The target is the nucleotidyltransferase domain protein from Campylobacter hominis.

Target sequence: MDNVILPKNTQKELIDIIVKFNPKEIWIFGSFAKGEAKFSSDIDLFIVQKKNCIISHKAVILLRKELNEFGKKYGLEIDVFYDTKKGIKNKILHNDEFYISVFSNAAKIYDTKSSSLSEILKQNSFFHKIWLKFYNFFKTLKEKICKT

Starting nanobody, numbered sequentially along the chain: DVQLVESGGGLVQPGGSLRLSCAASGRTSSIYAMGWFRQAPGKAREFVVAIDRDGNTKDAVSLEGRFTISRDNAKNTVYLQINSLRPEDTAVYYCASQTEPSLFPTKKPEFYQYWGQGTLVTVSS

All structures and binding effects described here are computed with a model, not measured.

## Candidate 1: Thr106→Arg

Thr106, in the nanobody's CDR3, donates a hydrogen bond to the target's Asp79 and rests against Phe81. With Thr106→Arg, computed binding goes down sharply, and the starting design remains the parent sequence. The model cannot place this variant reliably. Arginine could in principle pair with Asp79, but it is probably too long for the space threonine occupies against this strand.

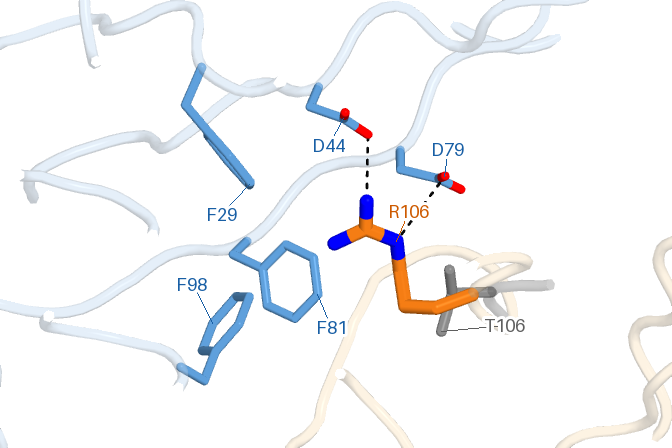
Thr106→Arg near the target's Asp44, Asp79 and Phe81, with the old side chain in gray, the new one in orange and target residues in blue. The close-ups each come from a single predicted structure, whose polar contacts are dashed; the discussion ignores those that don't recur across predictions.

## Candidate 2: Lys108→Tyr

Lys108 in CDR3 forms a salt bridge with the target's Asp44 and lies against Asp42. The predicted effect of Lys108→Tyr is negative, so the mutation is dropped. No dependable pose emerges, but the likely cost is the loss of a positive charge facing an acidic patch, which a neutral ring cannot replace.

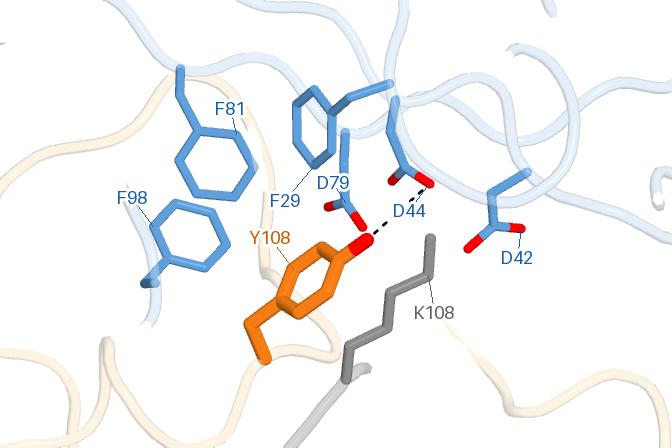
Lys108→Tyr with the target's Asp42, Asp44 and Asp79.

## Candidate 3: Phe104→Gln

The CDR3 residue Phe104 lies across Arg64, Leu67 and Asn68 on a target helix and also reaches Val80. Phe104→Gln leaves predicted binding essentially unchanged, and the parent sequence stays. Glutamine gives up the ring's packing and hydrogen-bonds to Asn68, while the nanobody's Asp52 loses its salt bridge to the target's Arg64. The ring appears to matter less than its contacts suggest.

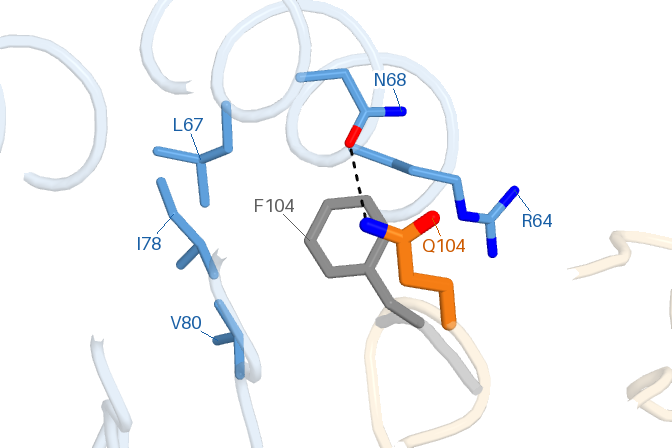
Phe104→Gln beside the target's Arg64, Leu67, Asn68 and Val80.

## Candidate 4: Phe104→Tyr

Phe104→Tyr adds a hydroxyl to the same ring, which touches the target's Arg64, Leu67, Asn68 and Val80. Computed binding holds about level, and phenylalanine is retained. Tyrosine keeps the packing except with Leu67, and hydrogen-bonds to Asn68 and the Arg64 backbone. These bonds may bring little net gain because they replace bonds to water.

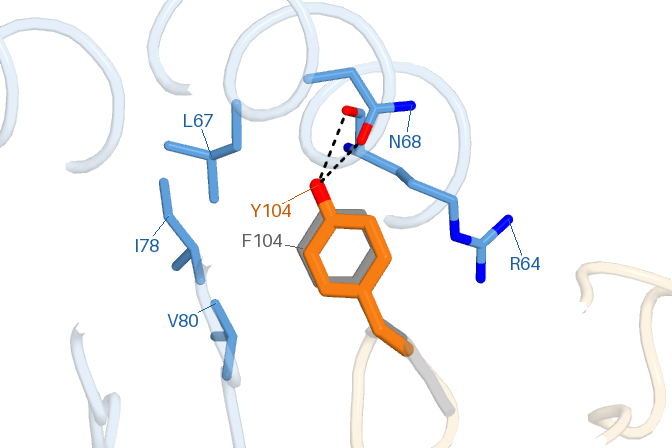
Phe104→Tyr with the target's Arg64, Leu67, Asn68 and Val80.

## Candidate 5: Leu103→Ile

Leu103 in CDR3 sits among the target's Val60, Leu63, Val80 and Tyr82, and its backbone hydrogen-bonds to Arg64 and to the Val80 backbone. Leu103→Ile is predicted to strengthen binding, and this candidate becomes the parent sequence.

Isoleucine preserves all these contacts and also packs against Arg64, while the neighbouring nanobody residue Phe104 now reaches the target's Ile78. A β-branched side chain may fit this hydrophobic pocket better, and may favor the extended backbone that pairs with the target strand.

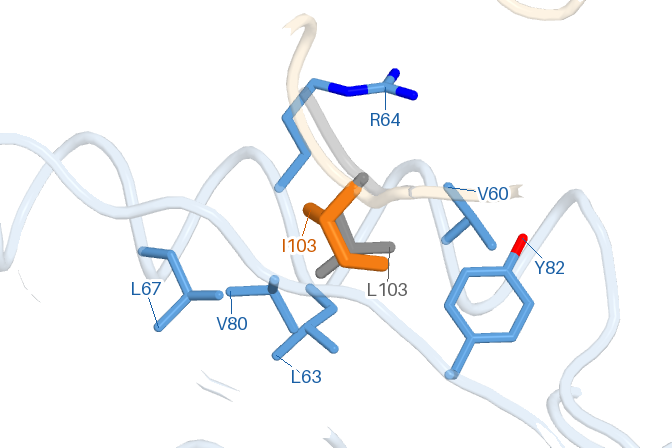
Leu103→Ile among the target's Val60, Leu63, Arg64, Val80 and Tyr82.

## Candidate 6: Pro105→Tyr

Pro105 in CDR3 only grazes the target's Asp79. After Pro105→Tyr, the modelled interaction gets much weaker, and the mutation is discarded. The variant has no trustworthy pose. Since proline makes so little contact, its role is probably to hold the loop's shape, and a bulky ring may also crowd the target.

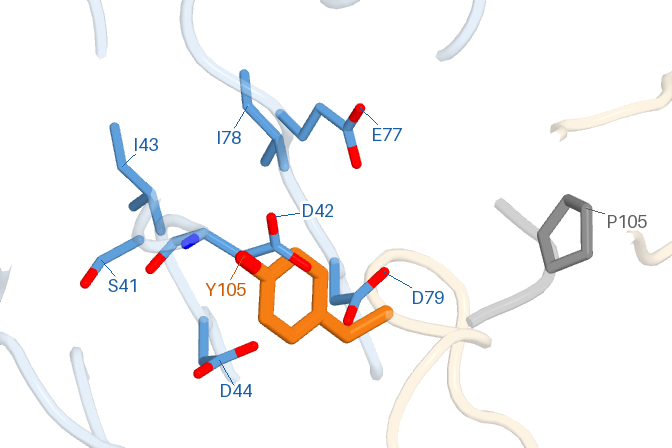
Pro105→Tyr laid onto the parent's pose, near the target's Asp42, Glu77 and Asp79.

## Candidate 7: Glu100→Gln

Glu100 in CDR3 forms a salt bridge with the target's Lys91, packs against Phe98 and Tyr99, and hydrogen-bonds to Tyr99. It also sits close to the like-charged Asp96. With Glu100→Gln, predicted binding is improved, and the mutation joins Ile103 in the parent sequence.

Glutamine loses the Lys91 and Tyr99 contacts and settles against Phe81 and Phe98. Elsewhere, the nanobody's Asp54 and Lys107 gain packing on the target's His57 and Glu77 respectively, and Pro101 makes a backbone hydrogen bond with Tyr82. The nanobody's Phe104 draws away from Ile78 and Val80. Removing a negative charge near Asp96 and the aromatic rings plausibly outweighs the lost salt bridge.

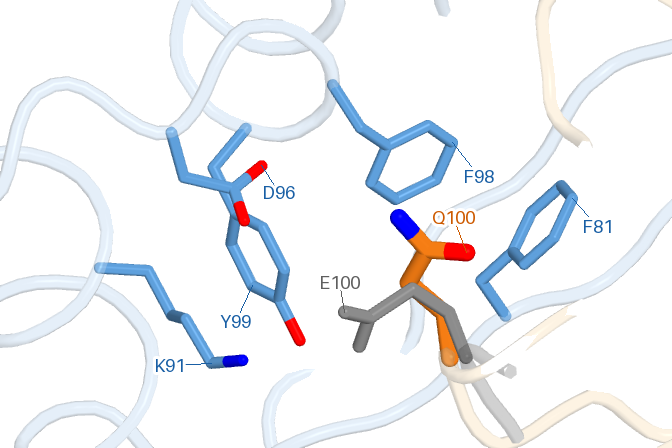
Glu100→Gln with the target's Phe81, Lys91, Asp96, Phe98 and Tyr99.

## Candidate 8: Ile103→Lys

Ile103 fills the pocket formed by the target's Val60, Leu63, Arg64, Val80 and Tyr82. Ile103→Lys has a strongly negative predicted effect, so isoleucine stays. The model finds no convincing arrangement for the complex. Lysine would bring a charge into a largely nonpolar site beside the positive Arg64, which probably explains the contrast with leucine and isoleucine.

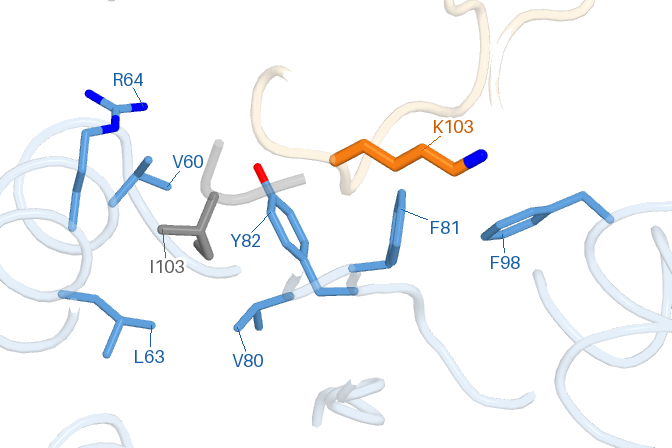
Ile103→Lys laid onto the parent's pose, among the target's Val60, Leu63, Arg64, Val80 and Tyr82.

## Candidate 9: Ser102→Asp

Ser102 in CDR3 rests on the target's Phe81, between nanobody residues whose backbones pair with the target strand. Computed binding goes down steeply with Ser102→Asp, and the parent sequence is kept. No reliable pose is available, but a carboxylate pressed against an aromatic ring would probably lose water without finding a partner for its charge.

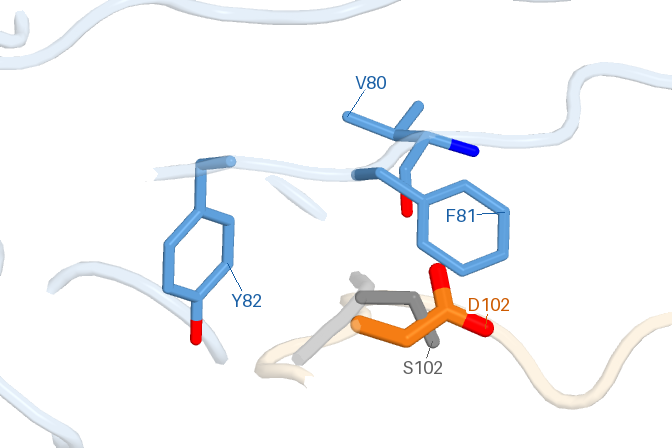
Ser102→Asp beside the target's Val80, Phe81 and Tyr82.

## Candidate 10: Tyr32→Ser

Tyr32 lies in the nanobody's CDR1 and makes no consistent contact with the target. Predicted binding is effectively unchanged by Tyr32→Ser, which is not carried forward. Serine makes no lasting contact either, so this side chain seems to lie outside the working interface.

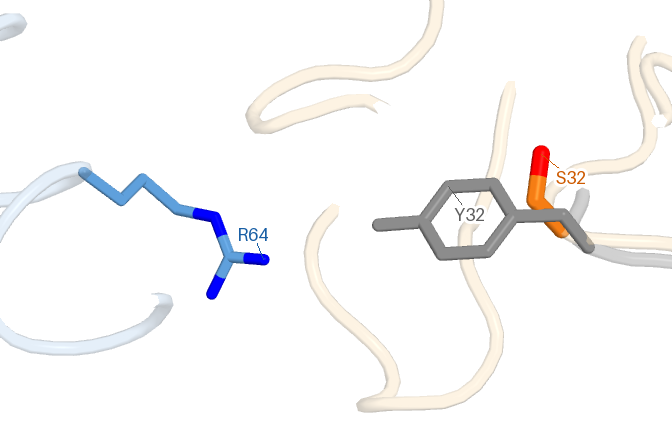
Tyr32→Ser with the target's Arg64.

## Candidate 11: Pro105→Lys

Pro105→Lys puts a flexible, positive side chain in place of the proline that brushes the target's Asp79. It is predicted to weaken binding, and proline is retained.

Lysine likewise only skims Asp79 and forms no salt bridge. The nanobody's Phe104 gains contact with the target's Ile78 and Val80, and Phe111 with Asp44. In CDR2, however, Asp52 and Asn56 lose their contacts with the target's Arg64, and Asp54 leaves His57. Together with the tyrosine result, this suggests that proline sets a loop shape that positions the wider interface.

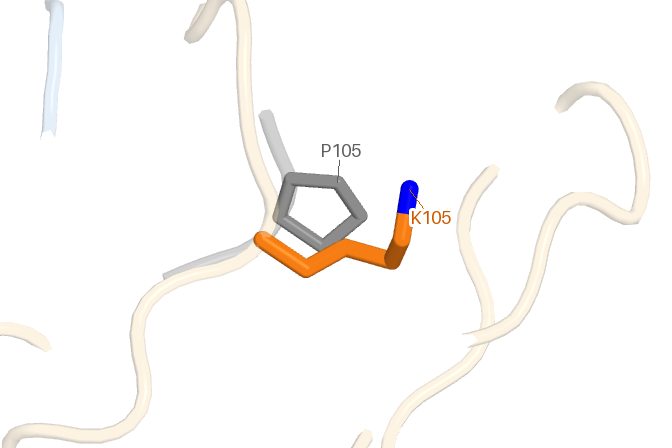
Pro105→Lys, with no target residue close enough to be drawn.

## Candidate 12: Ser102→Ile

Ser102→Ile places a larger, nonpolar side chain where serine touches the target's Phe81. The modelled interaction is about as strong as before, so serine stays. Isoleucine also packs on Phe81. The nanobody's Phe104 and Phe111 gain contact with the target's Val80 and Asp79 respectively, while Lys58 in CDR2 loses its salt bridge to Asp79. Extra bulk is evidently tolerated, which points to charge as the likelier problem with aspartate.

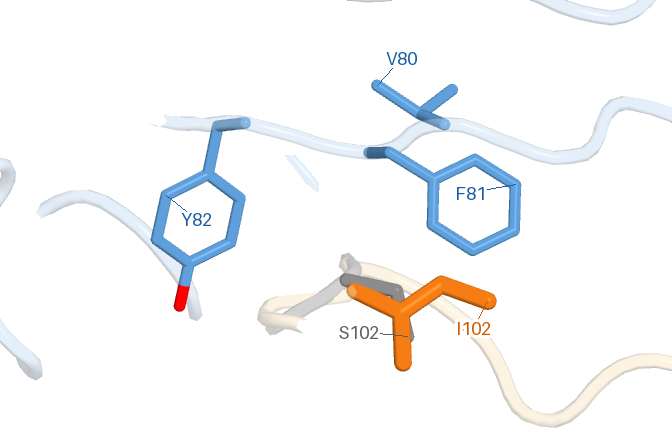
Ser102→Ile with the target's Val80, Phe81 and Tyr82.

## Candidate 13: Pro101→Met

Pro101 in CDR3 packs against the target's Tyr82 and shares a backbone hydrogen bond with it. With Pro101→Met, computed binding goes up, and the parent sequence now carries Met101 alongside Gln100 and Ile103.

Methionine keeps both interactions with Tyr82 and extends to Asp83. Elsewhere, the nanobody's Lys58 loses its salt bridge to the target's Asp79, and Lys107 no longer packs on Glu77. The gain may come from the longer side chain covering more of the strand while the backbone pairing survives.

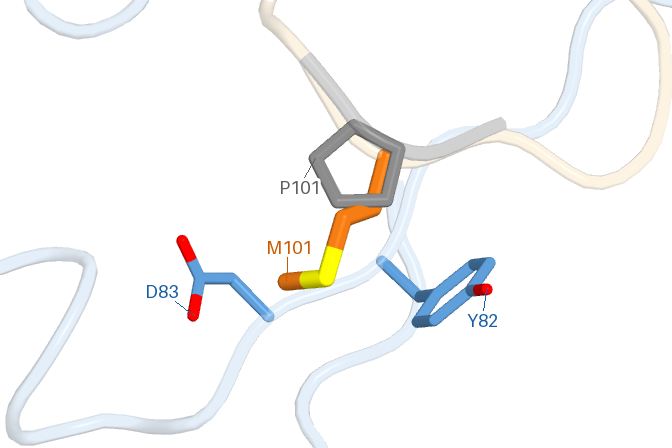
Pro101→Met against the target's Tyr82 and Asp83.

## Candidate 14: Phe111→Tyr

Phe111 in CDR3 nestles against the target's Phe29, Phe81 and Phe98. The predicted effect of Phe111→Tyr is roughly neutral, and the mutation is not adopted. Tyrosine stays against Phe81 and Phe98 but loses Phe29. The ring probably does the useful work, as the hydroxyl finds no hydrogen-bonding partner on the target.

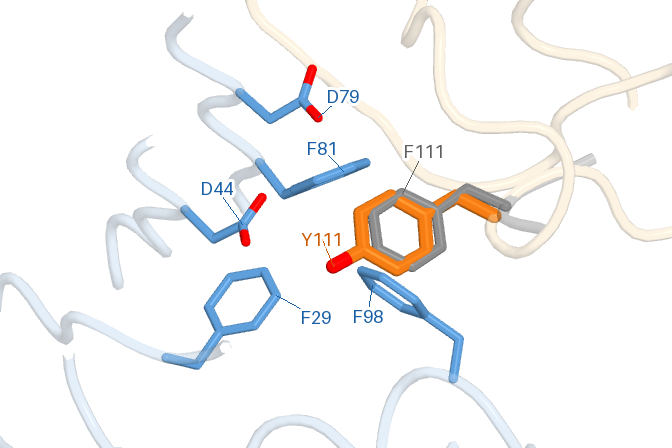
Phe111→Tyr among the target's Phe29, Phe81 and Phe98.

## Candidate 15: Phe104→Glu

In the current parent sequence, Phe104 touches the target's Arg64, Leu67 and Asn68. Phe104→Glu leaves computed binding much the same, so phenylalanine remains. Glutamate packs only against Arg64, without forming a salt bridge. As with glutamine and tyrosine, the change in contacts has little predicted consequence, perhaps because this position is partly exposed to solvent.

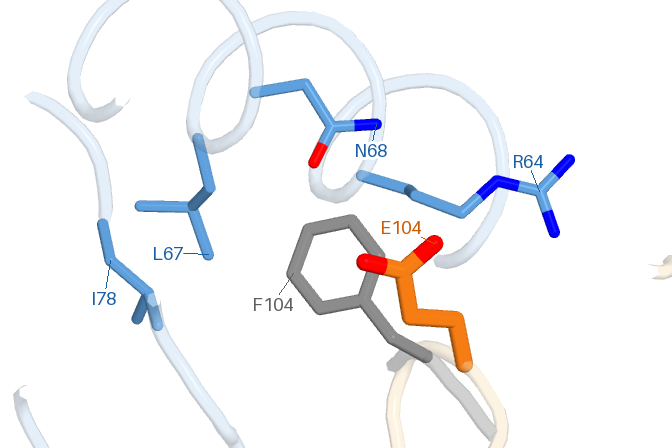
Phe104→Glu beside the target's Arg64, Leu67 and Asn68.

## The resulting design

The best design overall carries Glu100→Gln/Pro101→Met/Leu103→Ile. Its predicted binding is greatly improved over the starting nanobody, and its interface is modelled with confidence.

Final sequence: DVQLVESGGGLVQPGGSLRLSCAASGRTSSIYAMGWFRQAPGKAREFVVAIDRDGNTKDAVSLEGRFTISRDNAKNTVYLQINSLRPEDTAVYYCASQTQMSIFPTKKPEFYQYWGQGTLVTVSS

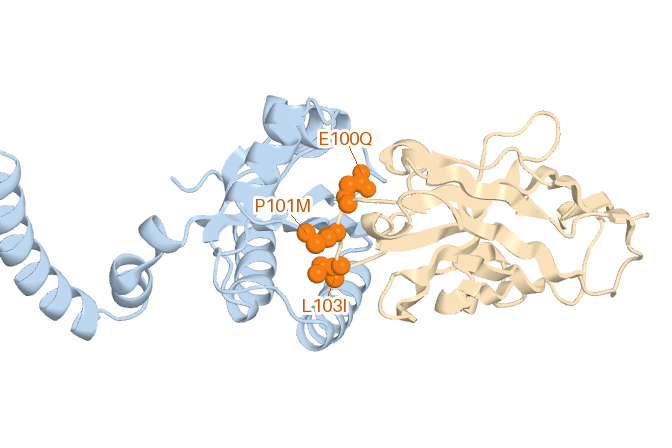
The whole final complex, with the target in pale blue, the nanobody in pale orange and the side chains that differ from the start as orange spheres.

## What this target wants from a binder

The predictions favor a CDR3 that pairs with the target's Val80–Tyr82 strand through the backbones of binder residues 101 and 103. Position 103 needs a hydrophobic side chain for the pocket of Val60, Leu63, Val80 and Tyr82, with isoleucine preferred to leucine. Methionine is favored over proline at 101. Near the target's Phe81 and Phe98, uncharged residues do best: glutamine at 100, serine or isoleucine at 102, and phenylalanine or tyrosine at 111.

On the acidic side of the site, the predictions support keeping binder Lys108, which in the final model pairs with the target's Asp42, Asp44 and Asp79, along with the compact Thr106 bonded to Asp79. Pro105 is worth preserving despite its minimal contact. The binder's Lys58 and Lys107 pair with the target's Glu77, and Asp52, Asp54 and Asn56 engage His57 and Arg64, though none of these positions is tested by mutation.

Binder positions 32 and 104 tolerate the substitutions tried without a predicted gain. The changes to avoid are positive charge at 103, negative charge at 100 or 102, a long side chain such as arginine at 106, and loss of Pro105 or Lys108.